The starting design is an antibody Fv against a VapC family toxin from an Atopobiaceae type II toxin-antitoxin system.

Target: MRLLADTNVLLDYLLRRPGYGEDIRDLFVMDFYGDAELWASAKSFTDVFFVARKAIGSQAAQKNIRALLERLHVVAIDGDDVRAAADACWPDFEDCLIARAAEKVKAGYIVTRDKAGFSRADIPALTPRELLEEVSSKTGHHYAEVTW

Starting design: VH: EVQLQESGPSLVKPSQTLSLTCSVTGDSITNGAWSWIRKFPGNKLEYMGYISGSGSTNYHPSLKSRISITRDTSKNQHYLQLSSVTTEDTATYYCANKRPEYWGEGTLVTVSA VL: DIVLTQSPATLSVTPGDSVSLSCRASQSIKNLLHWYQQKSHESPRLLIKYASTLESGIPSRFSGSGSGTDFTLSINSVETEDFGMYFCQQAVTLLFTFGGGTKLEIK

In silico complex, binder last:
């Protein structure tokens, strides 16, 4: 199935943010097994660079974005998407664009730390942990990884 | 039914590059990871590395300087290149899928002068 | 690296005997252990995944148990087709490692 990760999920992985890093790593393990295909909106990468540059510097942010692009698929955001988001009048314009990206790739889920931002989306939203539990229960697969 | 088949030369001279092809039928090589595993004389298995469904690679640390795993999704094939081989690289080479659930038949590659 | 130690190295039995093969991990791998059979001149065949889940098409005389560091593959009433090598594999890291194998041979 296809999963559309929101911007903060990408940042959690790239910056190894406490509290979410292991669950997000396990999503990439799902990709290894072919149980999920990870997608992100092209729009998210502008935000990822902006935040990551401040934390780790421009060159490191660029290198980490290149590495991330090897592990997931990217969907474009075009003028029709922007027009539709403007008409939809969601509280958060970016969340609306992310929901449209999920629709364009026929994602099964939007993966987010904050489901409330996607309450108006047609594609259901789950946290990384909820998604791991949902997919693990259906496939019988375990995605835990011990790194030491 | 997923089937994997290794092909390539069975004899390679020291210092040369070992090149093998894995042809896959019954599944897409974009569905999860695809790997190379070798079995040394004496029955020791070594997981050499993989290429993921998205095309990213990960290699055994002892091989990182010499190994390359690539693919051609239009042919549904993935490839092993191991450079600067020595007689210690003599082994039966298998391609396999993600767990692995499916293994190729294996091909013996002998490295000798 | 996670080291898997299999014992015994060789197990000689008569068809109809019941046997157990051991795999010990150098650190906890939870239940992320798989078992393979390799007969002479064949490629490995997945028997058991996640310590105890029988792969489709594998006879019910095979079973697996254990978690953490100690794992067991059991064969109830060995058949002549069961002779060969048995390997365990950890899947807690995506660069997998294998045990040294146990040879099951006819007495």
């Amino acid at each position: 199935m296809r999963l559309l990760a929101d911007t903060n999920v990408l940042l959690d992985y790239l910056l190894r943010r406490p509290g979410y890093g292991e669950d997000i790593r396990d999503l990439f393990v799902m990709d290894f097994y072919g149980d999920a295909e990870l997608w992100a909106s092209a729009k998210s990468f502008t935000d990822v660079f902006f935040v990551a540059r401040k934390a780790i510097g421009s060159q490191a942010a660029q290198k980490n974005i290149r590495a991330l692009l090897e592990r997931l698929h990217v969907v474009a955001i075009d003028g029709d998407d922007v027009r539709a988001a403007a008409d939809a009048c969601w509280p958060d314009f970016e969340d609306c664009l992310i929901a449209r990206a999920a629709e364009k790739v026929k994602a099964g889920y939007i993966v987010t730390r904050d489901k409330a931002g996607f309450s108006r989306a047609d594609i259901p939203a789950l946290t990384p942990r909820e998604l791991l539990e949902e997919v693990s229960s259906k496939t019988g697969h375990h995605y835990a990884e011990v790194t030491w | 039914e997923v089937q994997l088949q290794e092909s390539g030369p069975s004899l390679v001279k020291p210092s040369q590059t070992l090149s093998l092809t894995c042809s896959v039928t019954g599944d897409s090589i974009t569905n999860g990871a695809w790997s190379w595993i070798r079995k040394f004389p004496g029955n020791k298995l070594e997981y050499m590395g993989y290429i993921s469904g998205s095309g990213s690679t990960n290699y055994h640390p002892s091989l990182k300087s010499r190994i390359s795993i690539t693919r051609d999704t239009s042919k549904n094939q993935h490839y092993l290149q191991l450079s600067s081989v020595t007689t210690e690289d003599t082994a039966t080479y298998y391609c396999a899928n993600k767990r692995p659930e499916y293994w190729g038949e294996g091909t013996l590659v002998t490295v000798s002068a | 690296d996670i080291v898997l130690t299999q014992s015994p190295a060789t197990l000689s039995v008569t068809p109809g005997d019941s046997v157990s093969l051991s795999c010990r991990a150098s650190q906890s791998i939870k239940n992320l252990l798989h078992w393979y059979q390799q007969k002479s001149h064949e490629s490995p065949r997945l028997l058991i995944k996640y310590a105890s889940t029988l792969e489709s098409g594998i006879p019910s005389r095979f079973s697996g148990s254990g978690s953490g560091t100690d794992f067991t593959l059991s064969i109830n009433s060995v058949e002549t087709e069961d002779f060969g090598m048995y390997f365990c594999q950890q899947a807690v890291t995506l660069l997998f490692t294998f045990g040294g194998g146990t040879k099951l041979e006819i007495k």

Numbering is sequential along each chain; H: and L: mark the binder's heavy and light chains, and unprefixed residues are the target's. Every complex here is a model, and every binding outcome is a prediction drawn from it.

H:Ala33, H:Tyr50, L:Leu94 and L:Phe96 surround the helical residue Phe32, and H:Ala33 also hydrogen-bonds to it, backbone to backbone. H:Lys98 lies against Tyr33, and H:Ser56 against Glu70. Along the target's C-terminal loop, H:Arg99 hydrogen-bonds to His141, while L:Asn31, L:Leu32 and L:Tyr50 meet His142.

## Step 1: CDR-H3

The predicted outcome of H:E101D for engagement of the target is an improvement. Neither side chain keeps steady contact with the target, though L:Leu32 gains packing on Val146. The shorter acid may act indirectly, through loop shape. The change is kept.

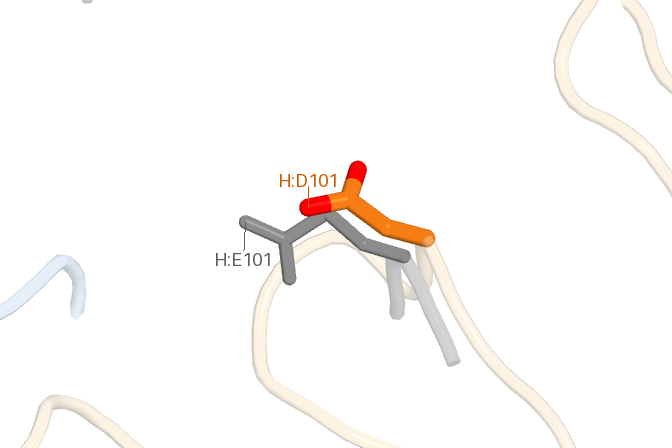
H:E101D has no target residue near enough to draw; close-ups show old side chains gray, new ones orange and target residues blue. In every panel, a dashed line is a polar contact in that particular model; the text follows the consensus of the predictions, so the two can differ.

## Step 2: CDR-H3

The H:R99P variant's predicted affinity, compared with that of the running best, is far lower. Arginine hydrogen-bonds to His141, whereas the variant has no reliable placement. Proline cannot donate that bond and may also distort the loop. The change is dropped.

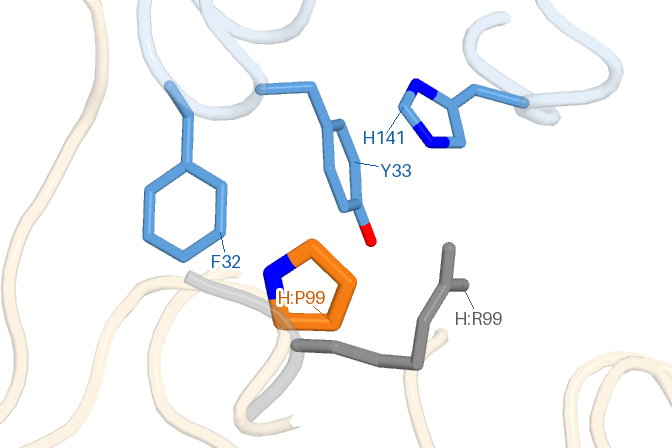
H:R99P is overlaid on the earlier pose, with Phe32, Tyr33 and His141.

## Step 3: CDR-H2, L1 and L3

Status of H:S54G, L:N31S and L:V92N: predicted affinity is greatly diminished, and none is kept. H:Gly54 loses serine's hydrogen bond to Asp31 and only grazes Glu70. L:Ser31 gives up a faint contact with His142, while L:Asn92 preserves the backbone bond to Thr147. The lost Asp31 bond may matter, but the changes cannot be separated.

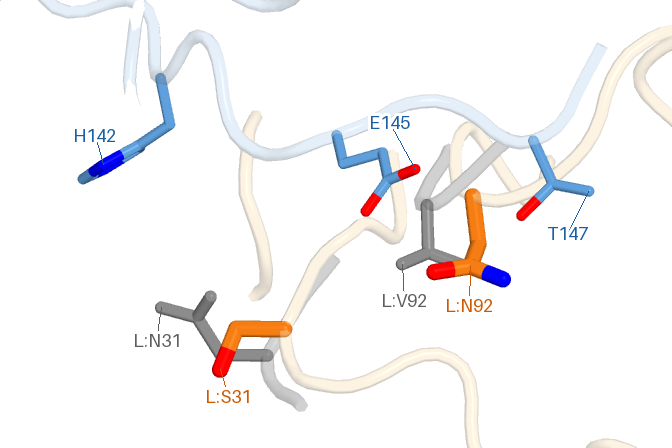
L:V92N and L:N31S appear with His142, Glu145 and Thr147.

## Step 4: CDR-H2

Applied to the running best, H:Y50I strongly disfavors binding in the model and is dropped. Tyrosine rests against Phe32; with isoleucine, the binder's position becomes uncertain. A branched aliphatic group probably cannot replace the broad aromatic face.

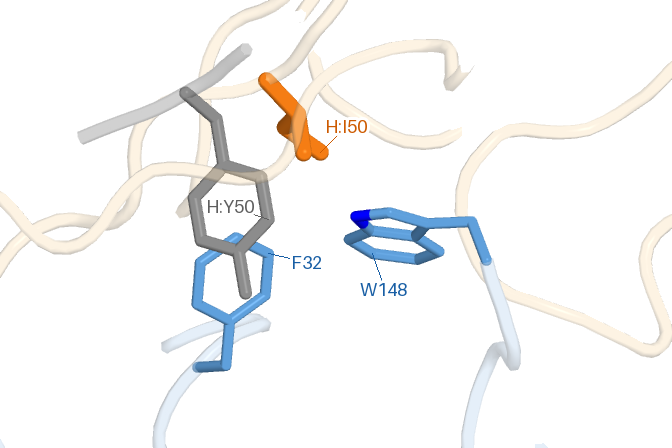
H:Y50I is shown with Phe32 and Trp148.

## Step 5: CDR-H3

With H:P100L introduced, predicted affinity rises. Neither residue steadily touches the target, so removing proline may let the loop settle differently. H:Lys98 gains Phe32, H:Asn31 gains Gly34 and H:Ser56 hydrogen-bonds to Glu70, while L:Phe96 leaves Phe32 and L:Leu94 leaves Val146. The change carries forward.

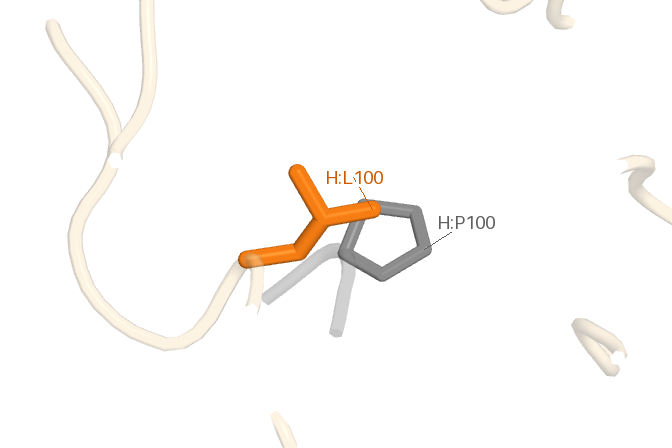
H:P100L is shown with no target residue in drawing range.

## Step 6: CDR-H1 and L2

The computed outcome of H:T30L with L:Y50N is a large loss, and both are dropped. H:Thr30 only brushes Glu37 and His73, but L:Tyr50 packs against His141 and His142 and hydrogen-bonds to the latter's backbone. The variant cannot be placed confidently. Losing the ring is the likelier cause, though unproven.

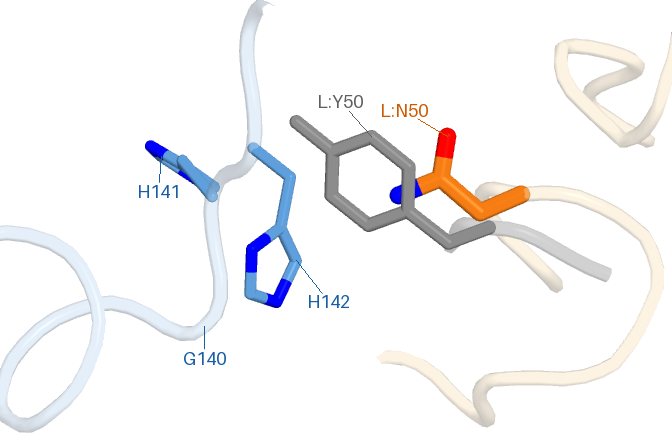
L:Y50N appears with Gly140, His141 and His142.

## Step 7: CDR-L2

The L:Y50W variant's affinity is predicted to be lower than that of the running best. Tryptophan retains packing on His142 but loses His141 and the backbone bond. The H:Ser56–Glu70 bond and L:Phe96–Tyr33 contact also disappear. Tyrosine's size and hydroxyl seem to fit better, and it stays.

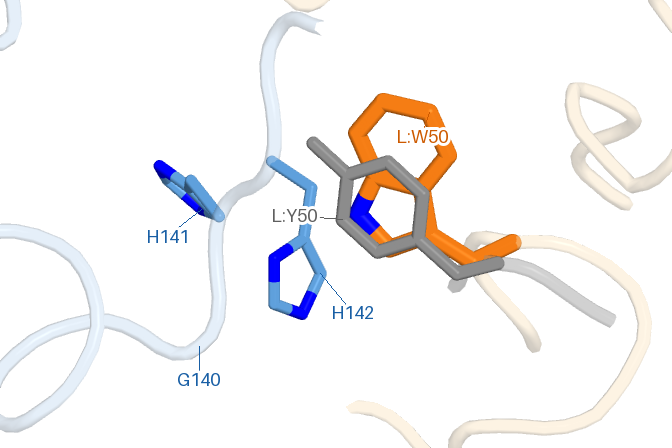
L:Y50W appears with Gly140, His141 and His142.

## Step 8: CDR-H1 and H2

Status of H:N31Y, H:S54T and H:S56V: modelled affinity improves, and all are kept. Where asparagine meets only Gly34, H:Tyr31 covers Gly34, Ala36 and Glu37, with hydrogen bonds to the Met1 and Asp35 backbones and from its own backbone to Glu37. H:Thr54 keeps serine's bond to the Glu70 backbone and adds Leu72. H:Val56 trades a hydrogen bond to Glu70 for packing, and H:Thr30 now bonds to Glu37. Broader coverage plausibly helps, but no single change can be credited.

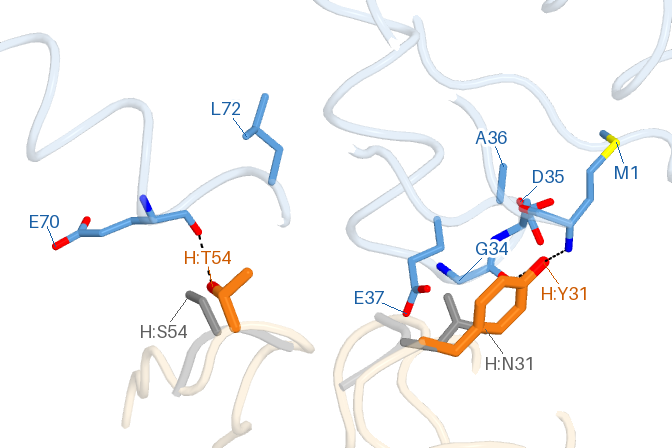
H:N31Y and H:S54T are drawn with Met1, Gly34, Asp35, Ala36, Glu37, Glu70 and Leu72.

## Step 9: CDR-H2, L2 and L3

Applied together, H:Y50E, L:Y50T and L:F96I are predicted to strongly disfavor binding, and all are dropped. They remove the rings lying against Phe32, against His141 and His142, and lightly against Tyr33, respectively. No dependable pose emerges. A charge beside hydrophobic Phe32 may add to the cost.

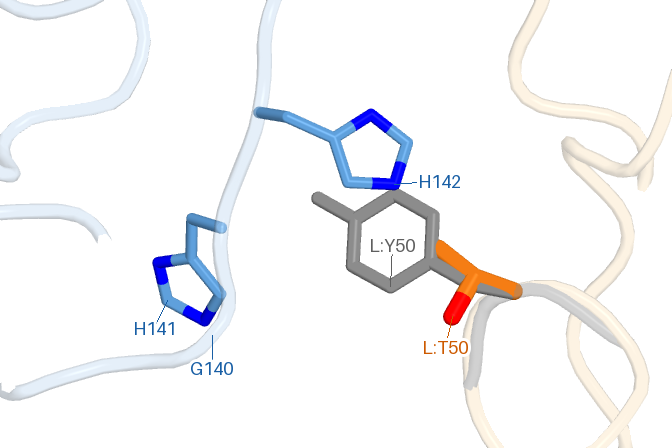
L:Y50T is overlaid on the earlier pose, with Gly140, His141 and His142.

## Step 10: CDR-H1 and L1

With H:Y31F and L:L32F introduced, computed affinity falls sharply, and neither is kept. H:Phe31 loses tyrosine's network and meets His73 instead. L:Phe32 keeps Val146 but swaps Glu145 for His142. The H:Thr30–Glu37 and H:Thr54–Leu72 contacts also go. The missing hydroxyl, the bulkier light-chain residue or both may shift the binder.

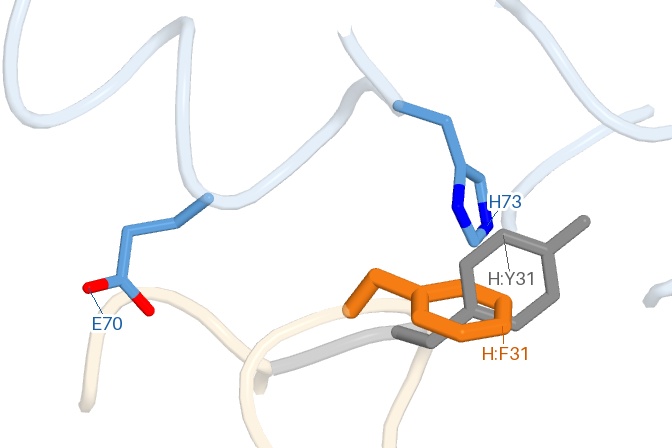
H:Y31F is shown with Glu70 and His73, the old binder overlaid on the new pose.

## Step 11: CDR-H3 and L1

The predicted outcome of H:K98V with L:K30Y is essentially no change. H:Val98 packs on Phe32 and Tyr33 as lysine does, and L:Tyr30 stays against Glu145 without the salt bridge. Elsewhere, H:Arg99 exchanges its His141 bond for one to the Tyr33 backbone. Neither charge seems essential, though the effects could offset. The running best stands.

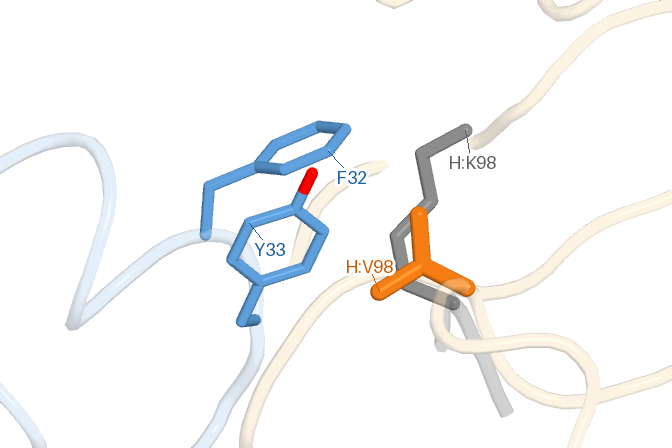
H:K98V appears with Phe32 and Tyr33.

## Step 12: CDR-H3

The H:K98R variant's modelled affinity is far below that of the running best, so lysine stays. The charge is conserved, yet the binder no longer settles convincingly. Since valine appears tolerated, arginine's broad guanidinium group may crowd Phe32 and Tyr33.

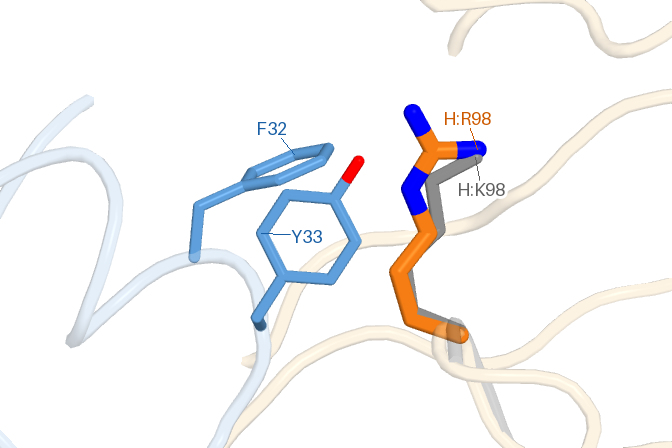
H:K98R is overlaid on the earlier pose, with Phe32 and Tyr33.

## Step 13: CDR-H2 and L3

Status of H:G53N and L:L94W: predicted affinity is much diminished, and both are dropped. H:Gly53 grazes His73, while L:Leu94 nestles among Phe32, Tyr33 and Trp148. The variant's placement is unreliable; either enlargement could crowd the interface.

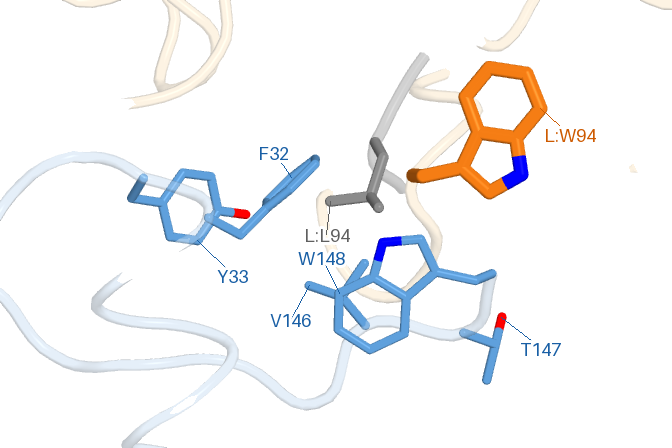
L:L94W is drawn with Phe32, Tyr33, Val146, Thr147 and Trp148.

## Step 14: CDR-H2 and H3

Applied to the running best, H:T54Y with H:R99W favors binding in the model, and both are kept. H:Tyr54 extends threonine's packing on Glu70 and Leu72 to Asp31, Arg71 and His73, and now hydrogen-bonds to Asp31 and the Arg71 backbone. H:Trp99 keeps arginine's Tyr33 and His141 contacts, replaces the Asp35 salt bridge with a hydrogen bond and packing, and reaches Tyr143. H:Thr30 and H:Tyr31 lose some hydrogen bonds. Large rings with polar groups seem to suit these mixed surfaces, though their separate contributions are unknown.

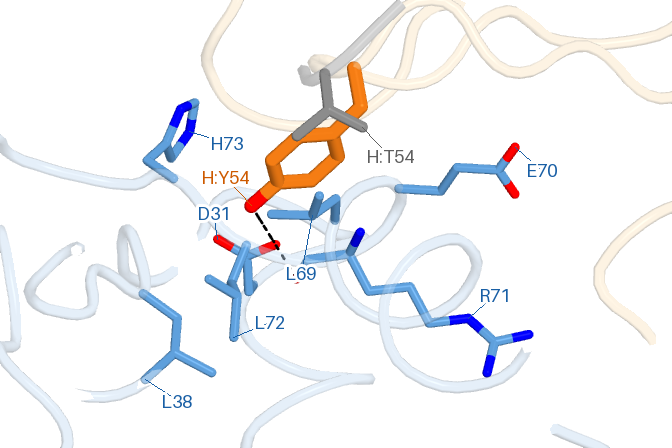
H:T54Y is drawn with Asp31, Glu70, Arg71, Leu72 and His73.

## Step 15: CDR-H2

With H:S52L introduced, predicted affinity drops steeply. Serine sits against Phe32, and leucine leaves the binder without a trustworthy pose, probably for lack of room. Serine stays.

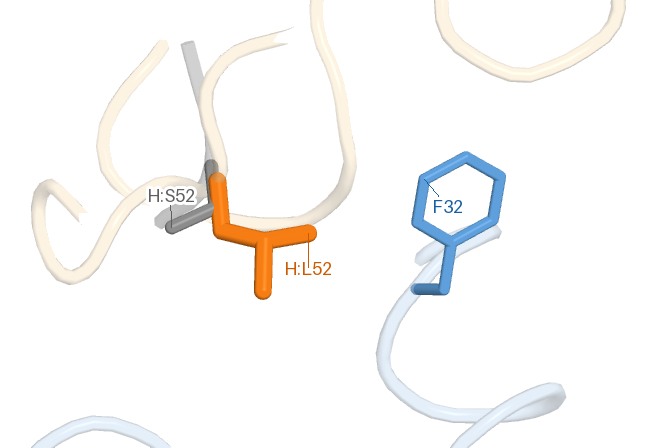
H:S52L is shown with Phe32.

## Step 16: CDR-L1

The computed outcome of L:L32V is about neutral. The shorter valine keeps Glu145 but loses Val146, while L:Leu94 picks up Val146 and Tyr33, perhaps compensating. The change is not kept.

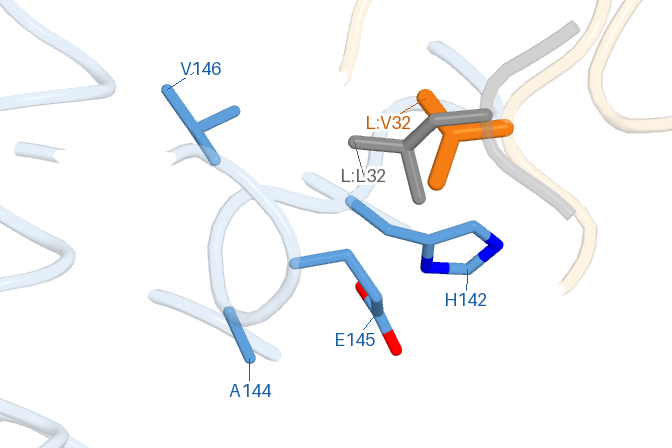
L:L32V appears with His142, Ala144, Glu145 and Val146.

## What the target wants

The best design comes from step 14, with a confidently modelled interface and far better predicted binding than the start. It carries H:N31Y, H:S54Y, H:S56V, H:R99W, H:P100L and H:E101D.

Final design: VH: EVQLQESGPSLVKPSQTLSLTCSVTGDSITYGAWSWIRKFPGNKLEYMGYISGYGVTNYHPSLKSRISITRDTSKNQHYLQLSSVTTEDTATYYCANKWLDYWGEGTLVTVSA VL: DIVLTQSPATLSVTPGDSVSLSCRASQSIKNLLHWYQQKSHESPRLLIKYASTLESGIPSRFSGSGSGTDFTLSINSVETEDFGMYFCQQAVTLLFTFGGGTKLEIK

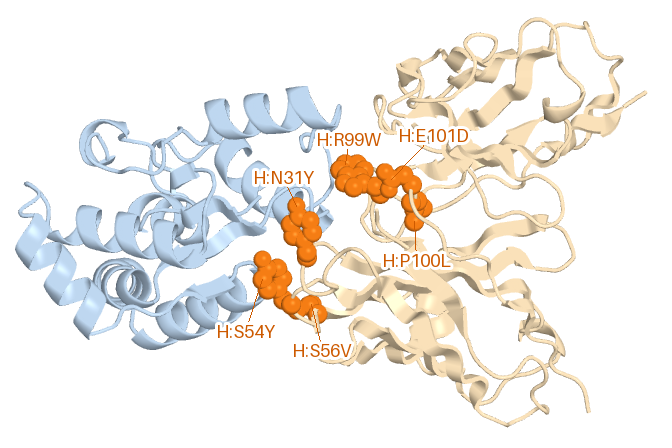
The final complex shows the target pale blue, the binder pale orange and side chains changed from the start as orange spheres.

The predictions favor a snug enclosure for Phe32 and Tyr33: aromatic H:Tyr50, small H:Ala33 and H:Ser52, and packing from H:Lys98, L:Leu94 and L:Phe96. Along the C-terminal loop, they favor L:Tyr50 against the histidines, a modest aliphatic residue at L:32 and the backbone bond from L:92 to Thr147.

The designs predicted to bind best also have aromatics capable of hydrogen bonding: H:Tyr54 between Asp31 and the Glu70–His73 stretch, H:Trp99 between Asp35 and His141, and H:Tyr31 by Glu37, although these arrive only in combinations. Just outside the contact surface, H:Leu100 and H:Asp101 are each favored.

The models argue against removing the tyrosine at H:50 or L:50, placing proline at H:99, or crowding Phe32 with leucine at H:52 or arginine at H:98.